Mutational analysis of an antibody Fv against a Bdellovibrionales TUDOR domain protein

An arginine on one strand of the target lay where the two antibody chains converged, within reach of CDR-H3, CDR-L1 and CDR-L3. The target was the hypervirulence associated protein TUDOR domain-containing protein from Bdellovibrionales, or possibly one domain of it. All structures here were modelled, so every effect on binding is a prediction and not a measurement.

Target sequence: MKPFKVHDKVQWQWLGRAIVGTVEEVYLESVTRIIKGKSITRHGSPEKPAYLVKSEAGNEALKLHTELQPHKKSKSPFKIFSDE

Starting Fv: VH: QVQLVQSGAEVKKPGSSVKVSCKASGYRFTRYQMHWVRQAPGQGLEWMGWILPGLDMTQYNEKFKGRVTITADKSTSTAYMELSSLRSEDTAVYYCARRNLIFDYWGQGTTVTVSS VL: DIQMTQSPSSLSASVGDRVTITCKASQNINLQLAWYQQKPGKAPKSLISSASTLQSGVPSRFSGSGSGTDFTLTISSLQPEDFATYFCQQYYSTPLTFGQGTKVEIK

Co-folded model of the target and the binder:
């Protein structure tokens, strides 16, 4: 599985919705970030990296590689939502 | 104990290049971003870019894009920063720093002086 | 790019004083703010992450507060080893940017 790079367009699920955004950071170790006042931890590794992602609305999330999909300008089976 | 040991001071002429090394020990070198930050005399800190050695992934400050190249040798746990087309305003102390959320460990700094 | 503006640029204080340094970001950076201490001829040393989280080994007299655009570093009772230059740094987005520094000098 090829890791995402910084600036890659990706999508993920949030509250049952597909959210589009970009990769901001890549982690190959455990990472903890305070996001919206909550401590969020993801256990990144070379086999399953963790990522800081930012939605089009500017909201941040920490996701593992398995929680992200590439976002392409083709027909998508998922509805794309704003997370504002 | 995490330790970052940088190469020694350099005196360079305008138009030349400099390559600064940063040898890491005490942690898994390939797992963390290594950043380069410089500090001109009497000035603040300026971020130059980073490498994630495990993925050979880099990002550069646009200010330096085209003049800076950041590389790593995984077999020696050593990161390198090369700055080309040197100018007098490139005179600074150059630091490597490990990123673990923030810059939690720094090299001792390498003074680069650009003068004719 | 996100500009980080520190104030004051310098201050004079006595051992035991309460010292407050402010840092303002040109746009919302949430809690993605670090503080560093730098002594002459030395590399910076991390003090605080996420605006208020003290790094391991940092004395409890250091504290940080703020969110969004306005942040504060406080030294509750200044000690002789605290005379140094202090930098804030945002890590919300690249390019990563630092404040210009605040020099804390002995009065």
């Amino acid at each position: 599985m090829k890791p995402f790079k910084v600036h890659d367009k990706v999508q993920w699920q949030w509250l049952g919705r597909a959210i589009v955004g970009t990769v901001e950071e890549v982690y190959l170790e455990s990472v903890t970030r305070i996001i919206k006042g909550k401590s969020i931890t993801r256990h990144g590794s070379p086999e399953k990296p963790a990522y800081l992602v930012k939605s089009e609305a500017g909201n941040e999330a920490l996701k593992l590689h398995t929680e992200l999909q590439p976002h392409k300008k083709s027909k998508s089976p998922f509805k794309i939502f704003s997370d504002e | 104990q995490v330790q970052l040991v940088q190469s020694g001071a350099e005196v360079k002429k305008p138009g030349s290049s400099v390559k600064v090394s940063c040898k890491a020990s005490g942690y898994r070198f390939t797992r963390y971003q290594m950043h380069w930050v410089r500090q001109a005399p009497g000035q603040g800190l300026e971020w130059m870019g980073w490498i994630l050695p495990g993925l050979d992934m880099t990002q550069y400050n646009e200010k330096f894009k085209g003049r800076v190249t950041i590389t790593a040798d995984k077999s020696t746990s050593t990161a390198y920063m090369e700055l080309s087309s040197l100018r007098s305003e490139d005179t600074a102390v150059y630091y490597c720093a490990r990123r673990n959320l923030i810059f939690d460990y720094w090299g001792q700094g390498t003074t680069v002086t650009v003068s004719s | 790019d996100i500009q980080m503006t520190q104030s004051p640029s310098s201050l004079s204080a006595s051992v035991g004083d309460r010292v407050t340094i402010t840092c303002k970001a040109s746009q919302n950076i949430n809690l993605q703010l670090a503080w560093y201490q730098q002594k002459p001829g030395k590399a910076p040393k991390s003090l605080i992450s996420s605006a208020s989280t003290l790094q391991s080994g940092v004395p409890s007299r250091f504290s940080g507060s703020g969110s969004g655009t306005d942040f504060t570093l406080t030294i509750s009772s200044l000690q002789p080893e605290d005379f140094a230059t202090y930098f804030c740094q945002q890590y919300y987005s690249t390019p990563l940017t630092f404040g210009q520094g605040t020099k804390v000098e002995i009065k």

Numbering is sequential along each chain, and antibody residues are labelled VH or VL. Initially, CDR-H1 met the target loop bearing L28 and E29, while CDR-H2 covered target P3, V6, V26 and L28. VL engaged that arginine, target R33, along with target I34, K54 and E60. Each step was compared with the parent, the best design up to that point.

1. VH Q33L, in CDR-H1, made predicted binding much weaker. The glutamine had only grazed target V26, yet the leucine variant could not be placed reliably on the target. So slight a contact did not explain so large a loss.

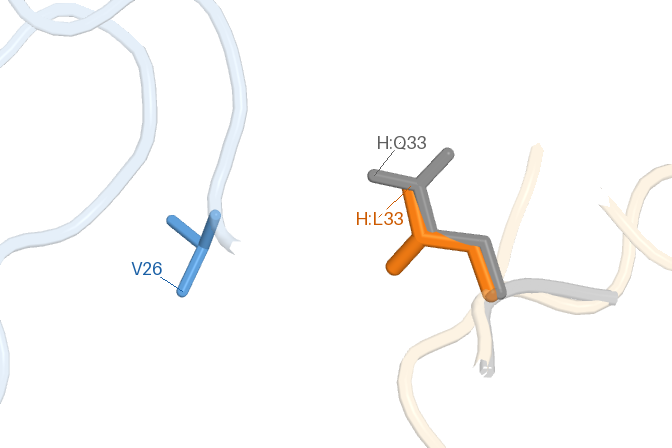
VH Q33L overlaid on the parent's pose near target V26, with the old side chain gray, the new one orange and target residues blue. These views use one predicted model apiece and draw its polar contacts as dashes; only those that persist from model to model count as bonds in the text.

2. VH Q33F also underperformed badly in silico. With phenylalanine replacing the glutamine beside target V26, no dependable binding arrangement emerged. The failure of both an aliphatic and an aromatic residue suggested that glutamine's polarity or unbranched stem mattered here.

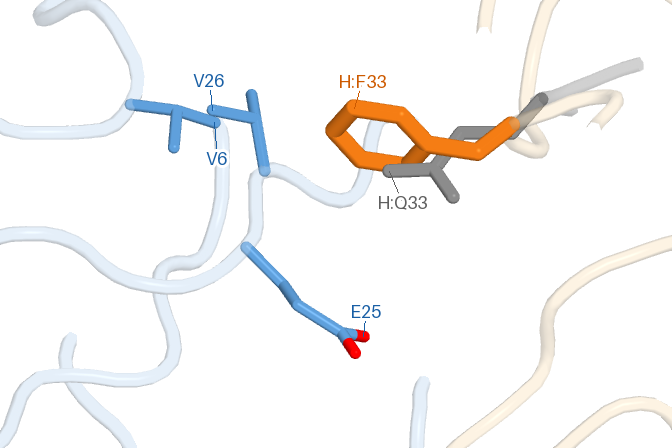
VH Q33F with target V6, E25 and V26.

3. The VH L55H variant was expected to be a much weaker binder. This CDR-H2 leucine had rested against target P3 and L28, whereas histidine left the binding mode uncertain. A polar ring was probably a poor partner for these nonpolar side chains.

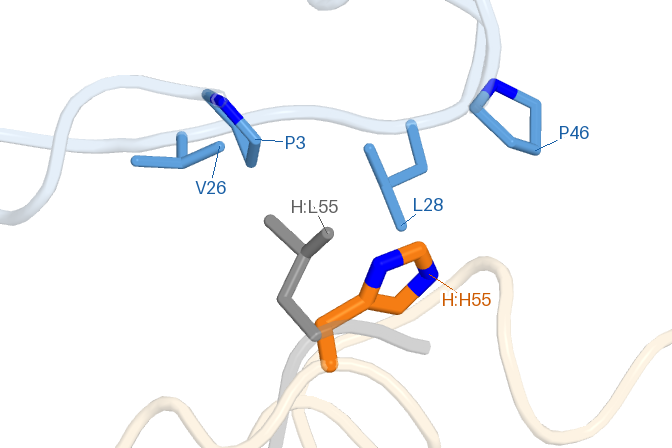
VH L55H overlaid on the parent's pose, with target P3, V26, L28 and P46.

4. Predicted binding was far weaker with VH R31F in CDR-H1. The arginine had lain against target L28, E29 and P46 and formed a salt bridge with E29. Phenylalanine could not supply that charge, a plausible contributor to the loss, although the variant's placement was too uncertain to assign contacts.

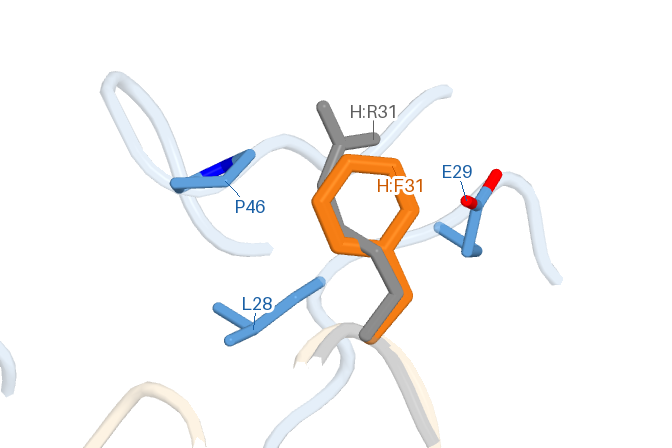
VH R31F overlaid on the parent's pose, with target L28, E29 and P46.

5. VL T53S, in CDR-L2, left predicted binding essentially unchanged. Threonine and serine both merely brushed target I34, so the methyl group that distinguishes them appeared to contribute little. The starting design remained the parent.

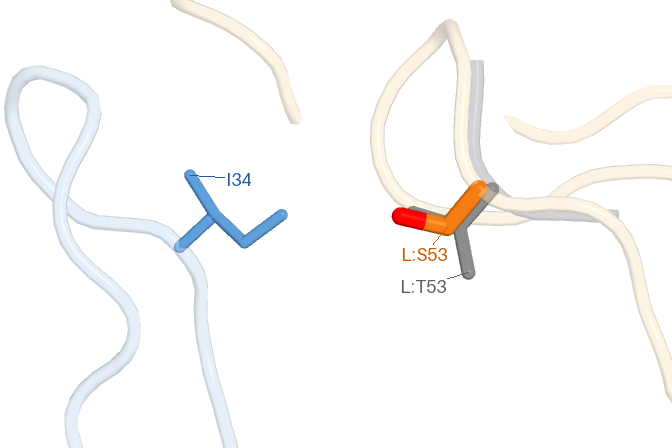
VL T53S with target I34.

6. VH N100H outperformed the parent in silico and was carried forward. The CDR-H3 asparagine had made no lasting contact, but histidine packed against target E29 and V31 and hydrogen-bonded to the backbone of target S30. Its ring, which combines a flat surface with polar nitrogens, apparently gained enough to outweigh the loss of a hydrogen bond from VL Y92 to the backbone of target G58.

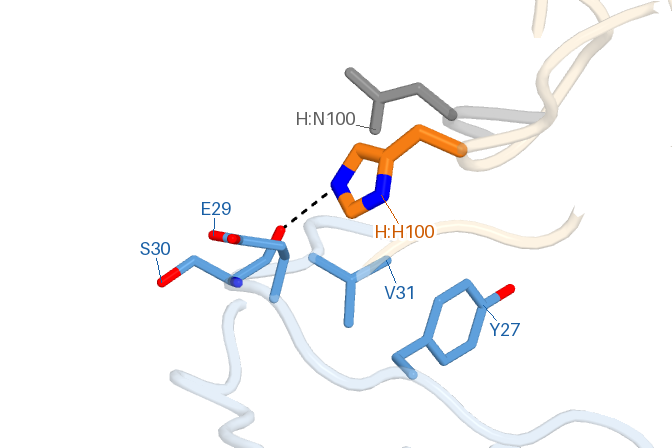
VH N100H with target Y27, E29, S30 and V31.

7. With VH R99K, also in CDR-H3, predicted binding was stronger, and VH N100H+R99K became the parent. Arginine had formed a salt bridge with target E25 while lying close to the positive charge of target R33. Lysine kept the bridge without that close approach in this model, suggesting that its smaller charged group reduced repulsion.

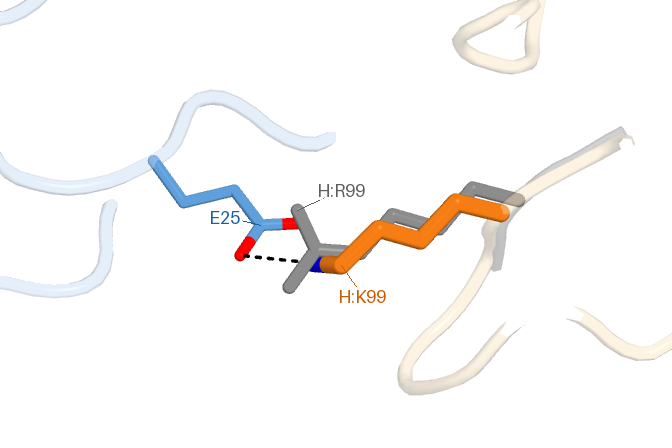
VH R99K with target E25.

8. VH G54T performed about as well as the parent in silico and was not retained. The CDR-H2 glycine had scarcely reached target L28, whereas threonine packed against it. The extra contact brought no evident benefit, perhaps because it was offset by the loss of glycine's backbone freedom.

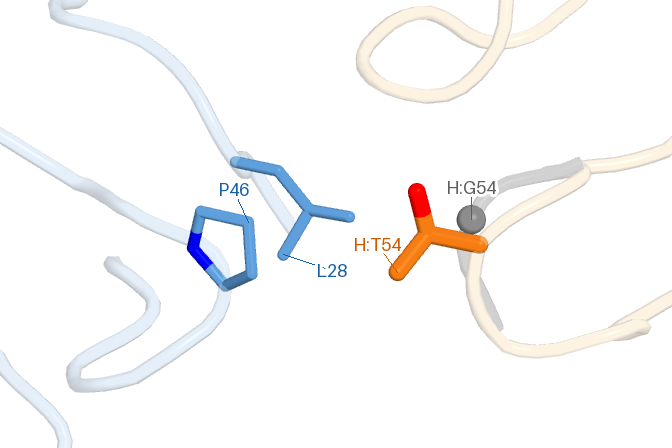
VH G54T with target L28 and P46.

9. VH R31Q was expected to give a weaker binder. Glutamine still lay against target L28 and P46, but the packing and salt bridge with target E29 disappeared, and VH H100 lost contact with target V31. Together with step 4, this suggested that a neutral residue, whether polar or aromatic, could not replace the positive charge.

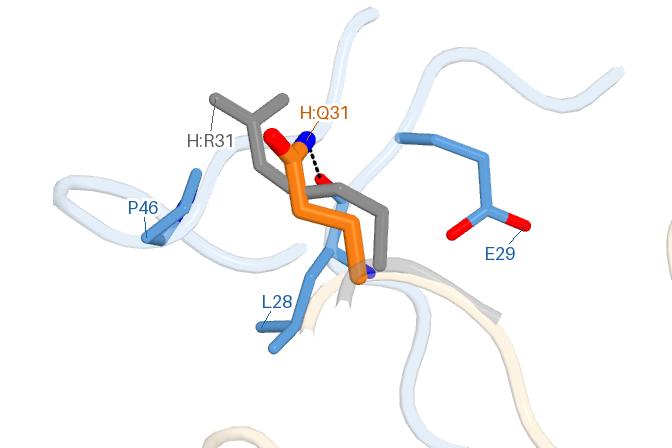
VH R31Q with target L28, E29 and P46.

10. VH L101Y, in CDR-H3, underperformed by a wide margin in silico. Leucine had packed against target R33; tyrosine met target T32 instead, and the adjacent VH H100 lost its packing against target E29 and V31. The bulky ring may have displaced the loop from its earlier fit.

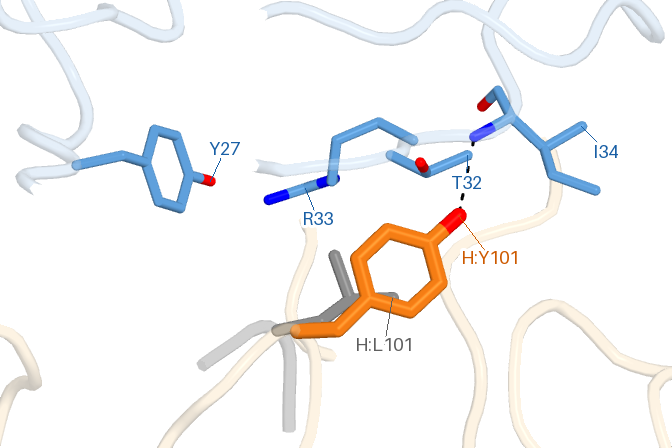
VH L101Y with target Y27, T32, R33 and I34.

11. Much weaker predicted binding followed VH Y32D in CDR-H1. Tyrosine had rested against target E29, which aspartate hardly reached, and VH H100 again lost contact with target V31. The likely costs were the missing aromatic surface and a new negative charge near a glutamate.

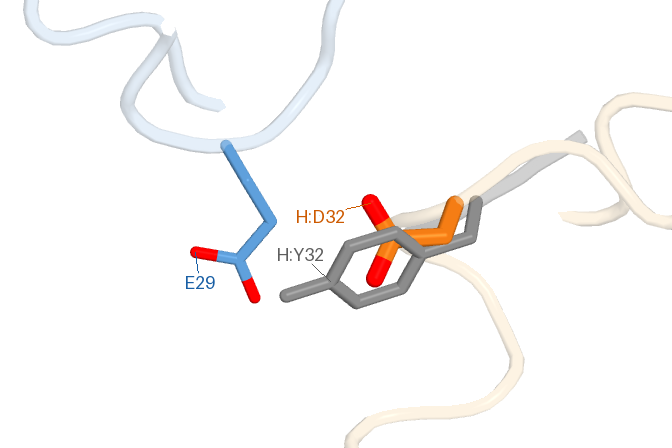
VH Y32D with target E29.

12. VH L101P made predicted binding much stronger, and VH N100H+R99K+L101P became the parent. Proline preserved leucine's contact with target R33 and added packing against target Y27. Its compact ring suits an aromatic neighbour and restricts the backbone, so it may have steadied CDR-H3 in a space that accommodated tyrosine poorly.

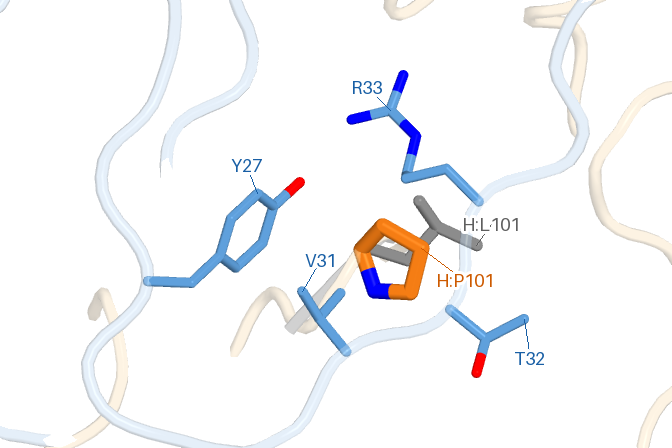
VH L101P with target Y27, V31, T32 and R33.

13. VH M57Q, in CDR-H2, made no appreciable difference to predicted binding, and methionine was kept. Both residues packed against target K5, but glutamine exchanged the contact with target V26 for a hydrogen bond to the backbone of target F4. The polar gain and nonpolar loss seemed to cancel.

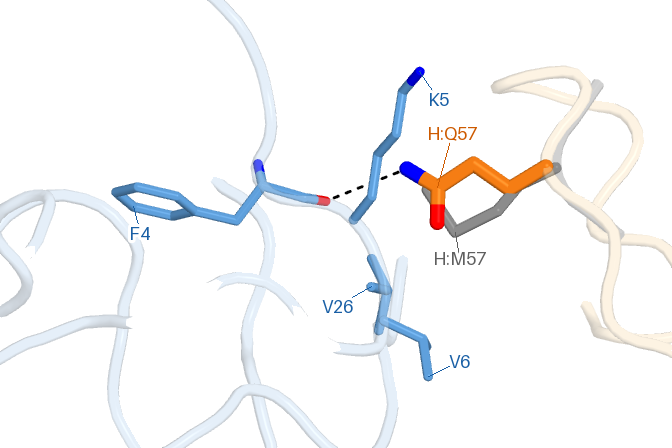
VH M57Q with target F4, K5, V6 and V26.

14. The VH G54R variant was expected to be a far weaker binder. Glycine had only skimmed target L28, and arginine yielded no trustworthy model of the complex. Because threonine had been tolerated, arginine's length or charge was a likelier cause than a strict need for glycine.

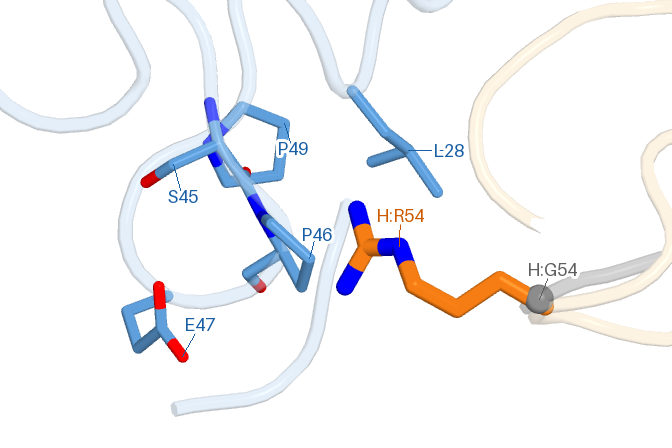
VH G54R overlaid on the parent's pose, with target L28, S45, P46, E47 and P49.

15. VL L31I, in CDR-L1, underperformed the parent in silico. By this stage leucine made only glancing contact with target I34, K36 and G37. Isoleucine packed against target I34, but VL Y92 lost its contact with target E60 and its hydrogen bond to the target G58 backbone, which had returned since step 6. Branching nearer the backbone may have shifted the neighbouring VL loops.

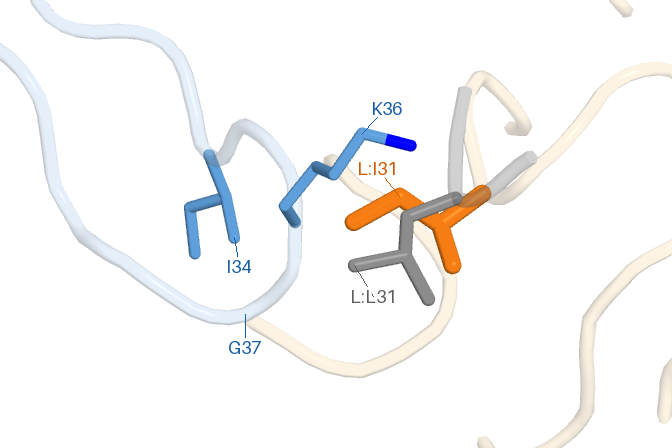
VL L31I with target I34, K36 and G37.

The best design overall was VH N100H+R99K+L101P with VL unchanged. Its interface was modelled with confidence, and its predicted binding was much stronger than that of the starting Fv.

Final Fv: VH: QVQLVQSGAEVKKPGSSVKVSCKASGYRFTRYQMHWVRQAPGQGLEWMGWILPGLDMTQYNEKFKGRVTITADKSTSTAYMELSSLRSEDTAVYYCARKHPIFDYWGQGTTVTVSS VL: DIQMTQSPSSLSASVGDRVTITCKASQNINLQLAWYQQKPGKAPKSLISSASTLQSGVPSRFSGSGSGTDFTLTISSLQPEDFATYFCQQYYSTPLTFGQGTKVEIK

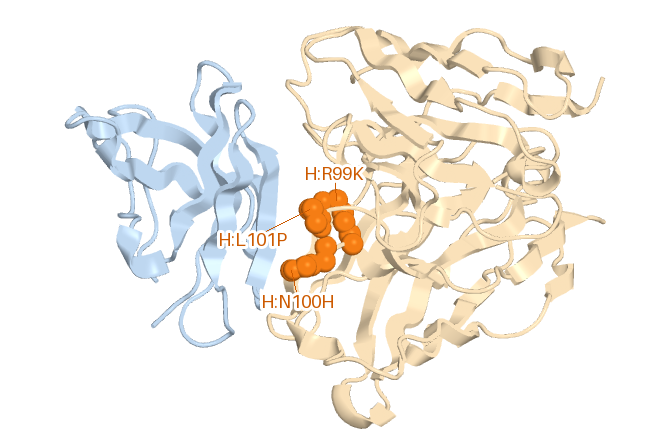
The whole final complex, with the target pale blue, the Fv pale orange and the side chains of VH N100H+R99K+L101P as orange spheres.

Against this target, the predictions favored a CDR-H3 fitted closely to target residues E25 through R33. Lysine at VH 99 paired with target E25, although it lay near target R33 in the final model, so any relief of repulsion was probably partial. Histidine at VH 100 packed against target Y27, E29 and V31 and hydrogen-bonded to the target S30 backbone, while a compact proline at VH 101 met target Y27 and R33.

Around this core, the models favored positive charge and aromatic packing at target E29, supplied by VH R28, R31 and Y32, and nonpolar cover from VH W50, L52 and L55 over target P3, V6, V26 and L28. Glutamine was preferred at VH 33, where it finally rested against target E25. VL N30, Q32, Y91 and Y92 provided amide hydrogen bonds and aromatic surfaces around target R33, K54, G58 and E60.

The predictions disfavored neutral residues at VH 31, an acid at VH 32, hydrophobic replacements at VH 33, a long charged side chain at VH 54, a polar ring at VH 55 and a bulky aromatic at VH 101. Modest changes at VH 54, VH 57 and VL 53 were tolerated without benefit, whereas closer packing at VL 31 was a poor exchange when established contacts were lost nearby.